Scientist: The target is a hemerythrin domain-containing protein from Anaeromyxobacter.

Target sequence: MQTHTGTRSLAEEAVAVLLECHGRLRSFIELADRLAVAGAMGAEEVARAAAGIRQYFAEALPLHAQDEEESVLPRLAGRDRQVDAALVTMHRDHAGHALAVSHVLAVCSELVASPGRREELAPALIAAVATLREHFSHHLVLEEEVIFPALRTLLGDGARADIARELRARRDHSSR

Starting nanobody, numbered sequentially: EVQLVESGGGLVQAGGSLRLSCVASGIIDDEDYLAWYRQPPGNERDWVATIHDESISYADSVKGRFTVSRDNAKNTLYLQMNSLEPEDTATYYCWDIMESIWGQGTLVTVSS

Backbone model:
Amino acid sequence: MQTHTGTRSLAEEAVAVLLECHGRLRSFIELADRLAVAGAMGAEEVARAAAGIRQYFAEALPLHAQDEEESVLPRLAGRDRQVDAALVTMHRDHAGHALAVSHVLAVCSELVASPGRREELAPALIAAVATLREHFSHHLVLEEEVIFPALRTLLGDGARADIARELRARRDHSSR
Amino acid sequence: EVQLVESGGGLVQAGGSLRLSCVASGIIDDEDYLAWYRQPPGNERDWVATIHDESISYADSVKGRFTVSRDNAKNTLYLQMNSLEPEDTATYYCWDIMESIWGQGTLVTVSS
Repeated sequence: MQTHTGTRSLAEEAVAVLLECHGRLRSFIELADRLAVAGAMGAEEVARAAAGIRQYFAEALPLHAQDEEESVLPRLAGRDRQVDAALVTMHRDHAGHALAVSHVLAVCSELVASPGRREELAPALIAAVATLREHFSHHLVLEEEVIFPALRTLLGDGARADIARELRARRDHSSR
Repeated sequence: EVQLVESGGGLVQAGGSLRLSCVASGIIDDEDYLAWYRQPPGNERDWVATIHDESISYADSVKGRFTVSRDNAKNTLYLQMNSLEPEDTATYYCWDIMESIWGQGTLVTVSS
């Protein structure tokens, strides 16, 4: 039977989805930066941007960390010494996510409640964005350069397909 | 250094049960990332189950039959294995990511 044109196999999907999650993370960091430094913005626009940033870091980022901790890490562990060292670093970085995002969550909560305070709160948001960049810059690169390629070189198609199914299931469970 | 010692393996008939233990020489707590792996004879090591914080994950092949747990007061990780099948025959290892260490393993043989 002919496969459908344009359908990515589940094995190929696992890495693609993880990279797309990194793209979204970078995009929300940039949105926070624009919110901090933009010129005039209407109150409704400020509140929507702040709510989106808050929702991403409070809800979506933890799901992505679960993808890596619960689906990727256990399947890669013990196969390659360099990859194992990267997995330890990744695991440590994930433990720091809550602290790293705490300031942006606090500032965005204020902006949702009081969007007229954007210029007053801009210095705090600029500092919060700097903290995000410091925490995530090396973390994302380590994953993209060492860990995600290892999914292709160290795992077979079946294991990658299992990862992709788990990633999909995690989002279905959390689809509120 | 920290060591992990598995025990509880043995010969069991298909359909039977075993409980494996993994005793750590150091303190373990809920924040530790601990896992069970198994290596069937002549094959590569496969992931079985992971426990970290309140999160527990299982490989599809053991879901519903195996349960991982830990007793922090005893520095012990457990693997309860029910409804055992001959395909579960393997040496079982526990593992701790932060120490990057593996135990010596305990052999489980499931006879038909």

Colleague: Every structure and every gain or loss in binding here is computed, not measured.

Scientist: Does Y33D/S55N/W95P improve complementarity with the target?

Colleague: No, predicted binding worsens sharply, with no reliable pose. Originally, binder Y33 in CDR1 hydrogen-bonds to the target's E69 backbone and rests against L73 and H91. Binder S55 in CDR2 hydrogen-bonds to target E70, and W95 in CDR3 covers target L73 and A77. Removing both aromatics probably costs too much packing.

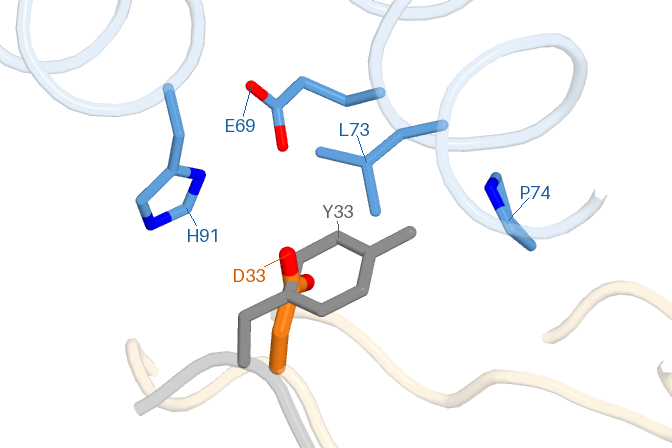
Binder Y33D near target E69, L73, P74 and H91, with the old side chain gray, the new one orange and target residues blue. The close-ups each come from a single predicted structure, whose polar contacts are dashed; a bond that most other predictions lack is treated as absent in the text.

Scientist: Judge Y33M/S57H/I97L: does binding drop?

Colleague: Yes, it is predicted to drop steeply. Binder S57 only grazes target E70, while I97 in CDR3 nestles against target L73, V88 and H91. The variant has no dependable pose, so the cause is unclear.

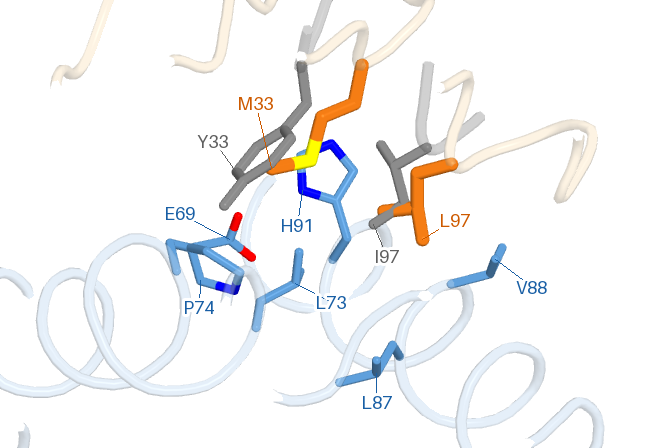
Binder I97L and Y33M near target L73, V88 and H91.

Scientist: Is S55E/S57N/S100D worth it?

Colleague: Probably not; predicted binding falls a long way, and the pose is uncertain. Binder S100 in CDR3 just brushes target V88. Glutamate at 55 may repel target E70, the serine's hydrogen-bond partner.

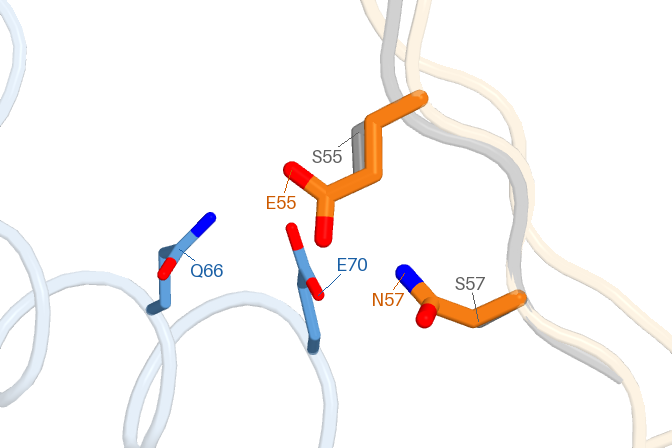
Binder S55E and S57N, overlaid on the earlier pose, near target Q66 and E70.

Scientist: Does S55R/S57I/I97L make a better fit?

Colleague: Yes, predicted binding improves, making this the running best. Binder R55 replaces the hydrogen bond to target E70 with a salt bridge, and I57 packs against that same glutamate. Binder L97 keeps isoleucine's contacts and also reaches target L87. Opposite charges and fuller packing could both contribute.

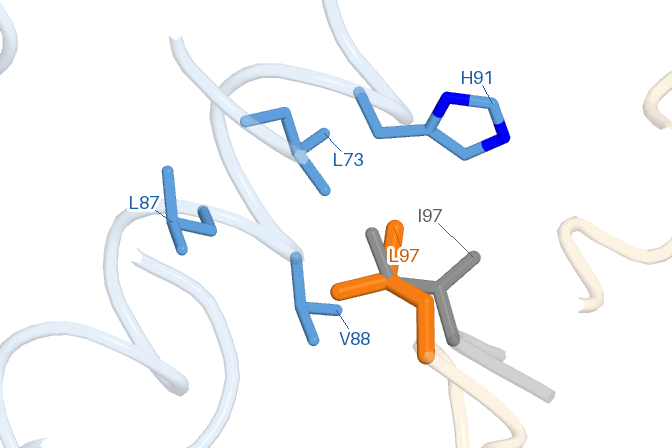
Binder I97L near target L73, L87, V88 and H91.

Scientist: Does binding drop with E31D/D32T/M98E/S100R added?

Colleague: No, it climbs in the prediction, and all four replacements carry forward. Binder M98 lay against target V88 and R92; E98 forms a salt bridge with R92. Binder R100 stretches across target D84, A85 and V88, well beyond serine's reach. These CDR3 gains plausibly outweigh binder Y33 losing its hydrogen bond. In CDR1, neither D31 nor T32 makes steady contact.

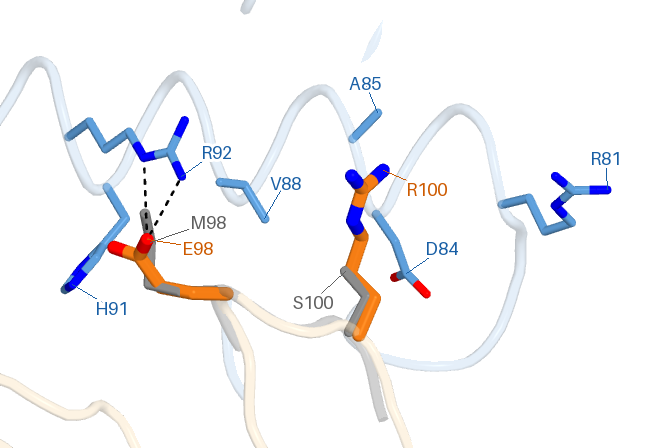
Binder M98E and S100R near target D84, A85, V88 and R92.

Scientist: Is I57L/W95P/L97I worth trying?

Colleague: Probably not; a large fall is predicted, without a trustworthy pose. In the running best, binder W95 spans target A77, G78 and D84. Proline lacks that broad surface and may distort the backbone, though the swaps at 57 and 97 could also matter.

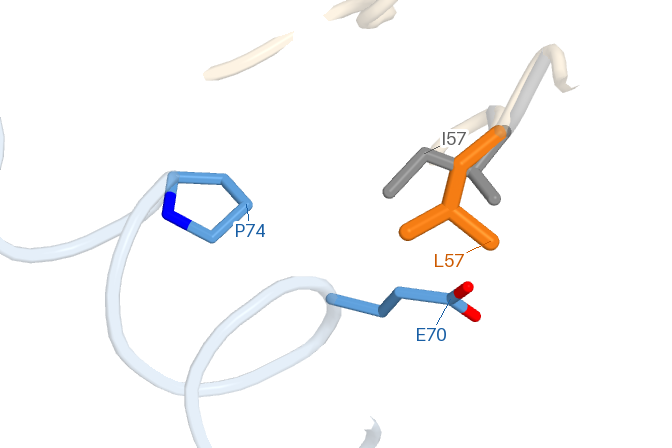
Binder I57L, overlaid on the earlier pose, near target E70 and P74.

Scientist: Does T50V/H52R/R100G improve complementarity?

Colleague: No, modelled binding is far worse. In CDR2, binder V50 sits closer against target P74, and R52 meets target H91 as histidine did. But glycine gives up R100's contacts, while the binder's E98 salt bridge and W95 contact with target D84 vanish. Arginine at 100 may help support its loop.

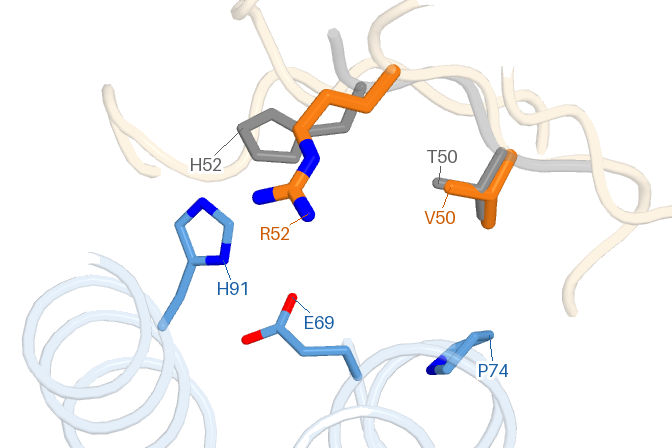
Binder H52R and T50V near target E69, P74 and H91.

Scientist: Judge Y33I/T50I/I57M: does binding drop?

Colleague: Yes, heavily, by prediction, and no convincing pose emerges. Isoleucine may cover target L73 and H91 less well than tyrosine's flat ring, but the replacements facing target P74 and E70 are suspects too.

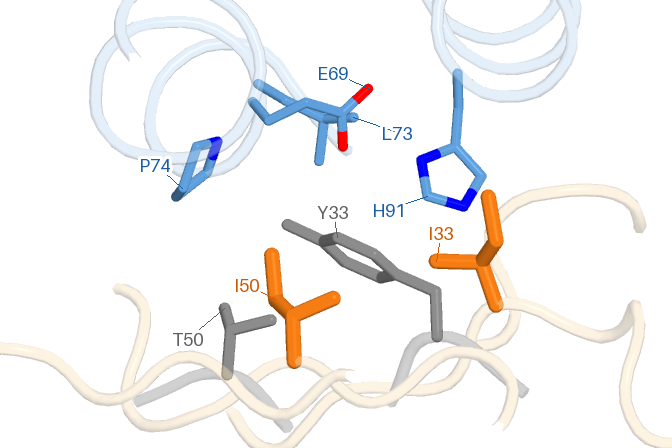
Binder Y33I and T50I near target L73, P74 and H91.

Scientist: I'm thinking about Y33M/I57F/L97F/E98R. Worth it?

Colleague: Probably not; binding is expected to fall sharply. With the pose unresolved, I can only infer that arginine at 98 repels target R92, or that phenylalanine crowds the spot leucine fills beside target L73 and V88.

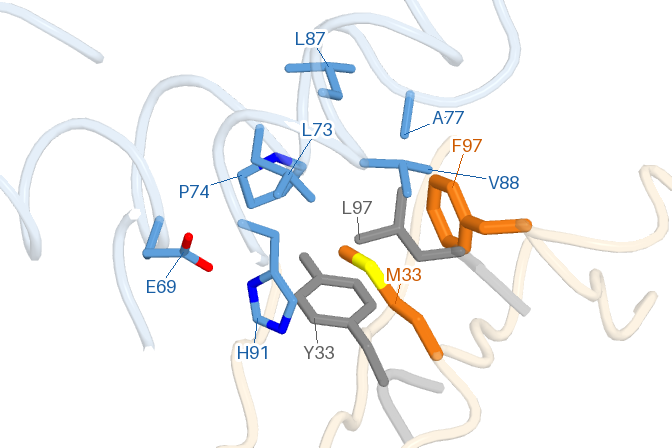
Binder L97F and Y33M near target L73, L87, V88 and H91.

Scientist: Does Y33L/E98Y/R100N fit better?

Colleague: No, predicted binding is much weaker. Binder L33 keeps target H91 but loses L73. Binder Y98 trades the salt bridge for packing against target H91 and R92, and N100 merely skims target D84. Binder W95 also shifts, gaining target L73 but leaving G78 and D84.

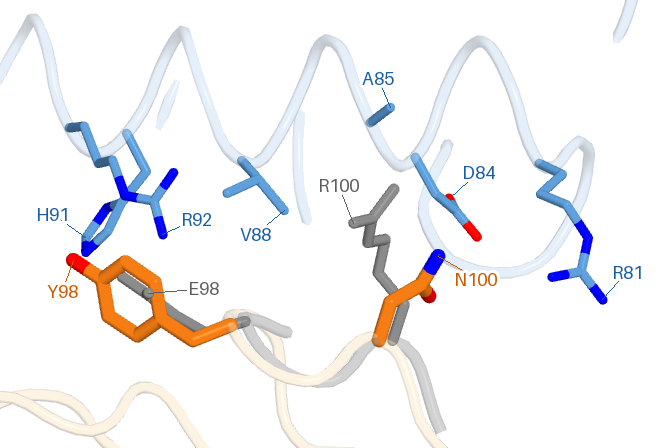
Binder R100N and E98Y near target D84, V88, H91 and R92.

Scientist: Does binding drop with R55N/I57D/W95M?

Colleague: Yes, a steep drop is predicted, with no credible pose. The variant removes the positive charge facing target E70 and puts an acid nearby, which probably repels it. It also loses the tryptophan ring over target A77.

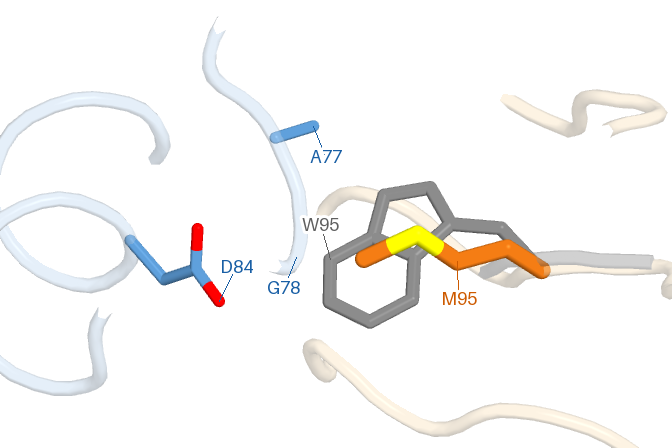
Binder W95M, overlaid on the earlier pose, near target A77, G78 and D84.

Scientist: Is Y33D/R55K/L97R/R100I worthwhile?

Colleague: Probably not; predicted binding falls far. Binder K55 preserves the salt bridge to target E70, and R97 adds one to E69, plus a backbone hydrogen bond. However, binder D33 loses target L73 and brings like charge near E69, while I100 retains only target V88. An extra salt bridge apparently cannot compensate.

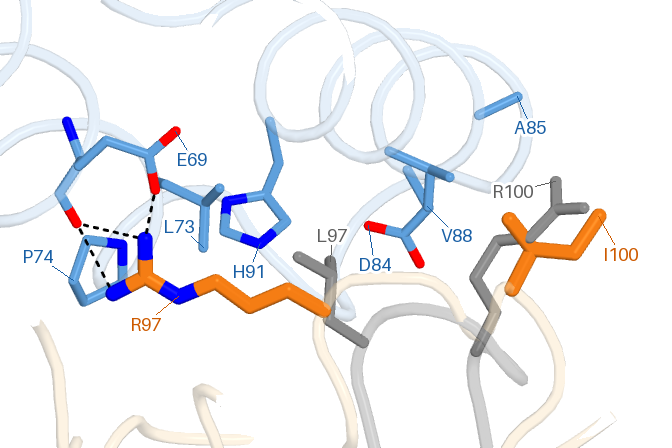
Binder L97R and R100I near target E69, L73, V88 and H91.

Scientist: Does Y33H/H52Y/L97I improve complementarity?

Colleague: No, computed binding worsens greatly. Binder H33 keeps tyrosine's packing partners, and Y52 turns toward target E69 and E70, hydrogen-bonding to the latter. Both binder 52 and 97 let go of target H91, which may explain the loss.

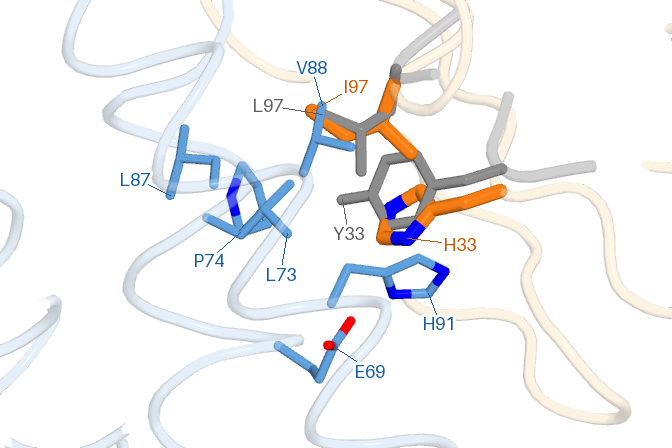
Binder L97I and Y33H near target L73, V88 and H91.

Scientist: Judge Y33Q/R55D/I57L: does binding drop?

Colleague: Yes, markedly, in a prediction that yields no reliable pose. Aspartate at 55 probably turns attraction to target E70 into repulsion, and glutamine at 33 offers no ring for target L73 and H91.

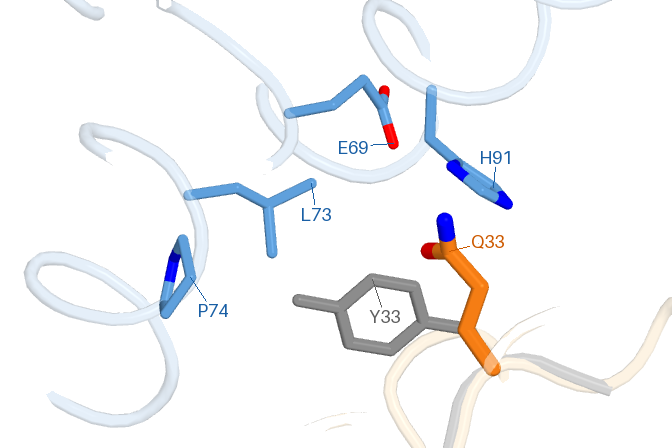
Binder Y33Q, overlaid on the earlier pose, near target E69, L73 and H91.

Scientist: Is D53L/E54D/I57N worth it?

Colleague: Probably, yes. A gain is predicted, and this becomes the running best. Binder N57 packs against target E70 like isoleucine, but its amide adds a hydrogen bond. Binder Y33 regains its bond to the target's E69 backbone, and framework W47 settles against target R75. Positions 53 and 54 make no lasting contact, though shedding an acid near this acidic patch might help.

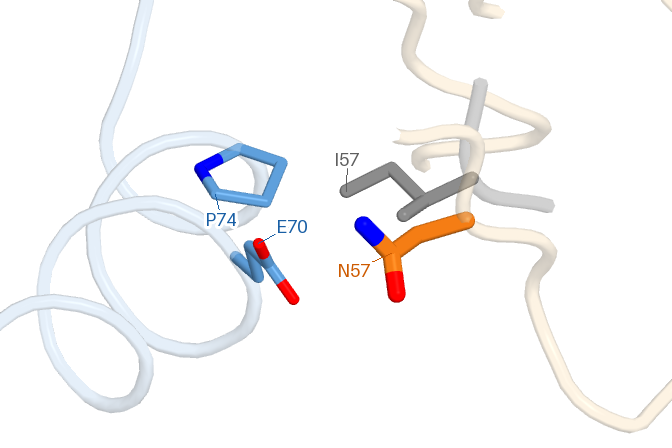
Binder I57N near target E70 and P74.

Scientist: Does D31S/Y33M/T50I improve the fit?

Colleague: No, predicted binding is far worse. Binder S31 loses a faint contact with target H91, while I50 packs against target P74. Binder M33 still meets target L73 and H91 but lacks the hydroxyl to bond with the E69 backbone. Binder N57's hydrogen bond disappears too, so preserved packing seems insufficient.

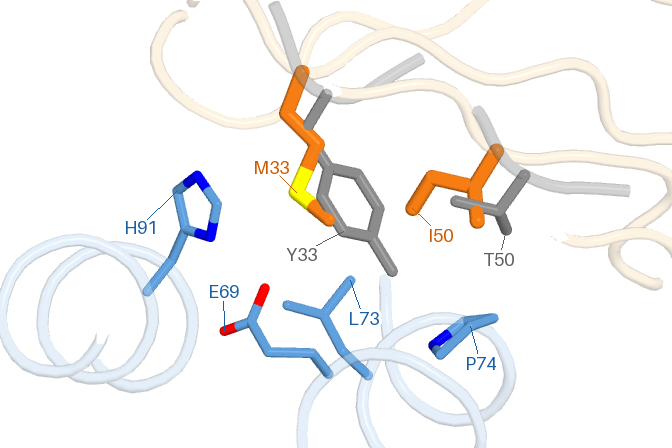
Binder Y33M and T50I near target E69, L73, P74 and H91.

Scientist: Which design is best overall?

Colleague: The one combining E31D/D32T/D53L/E54D/S55R/S57N/I97L/M98E/S100R, predicted to bind far better than the start, with a confidently modelled interface.

Final sequence: EVQLVESGGGLVQAGGSLRLSCVASGIIDDDTYLAWYRQPPGNERDWVATIHLDRINYADSVKGRFTVSRDNAKNTLYLQMNSLEPEDTATYYCWDLEERIWGQGTLVTVSS

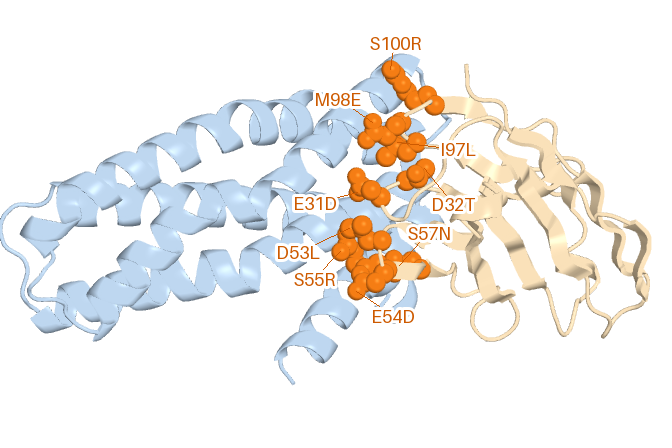
The final complex, with the target pale blue, the binder pale orange and side chains differing from the start as orange spheres.

Scientist: So what does this target want?

Colleague: The predictions favor a packed center with matching charges around it. On the binder, that means tyrosine at 33 and leucine at 97 against target L73 and H91, with H52 alongside and W95 over target A77. Target E70 suits a positive side chain at 55 and a hydrogen-bonding amide at 57. Target R92 suits an acid at 98, and the target's D84, A85 and V88 suit a long arginine at 100.

The binder's framework contributes too, though it is never varied: Y37 and W47 meet target P74, E44 pairs with target R79, and W102 covers target G78.

The predictions argue against replacing binder Y33 or W95, shortening R100, or placing acids opposite target E69 and E70. Every variant changes several residues, so these preferences are inferred from combinations.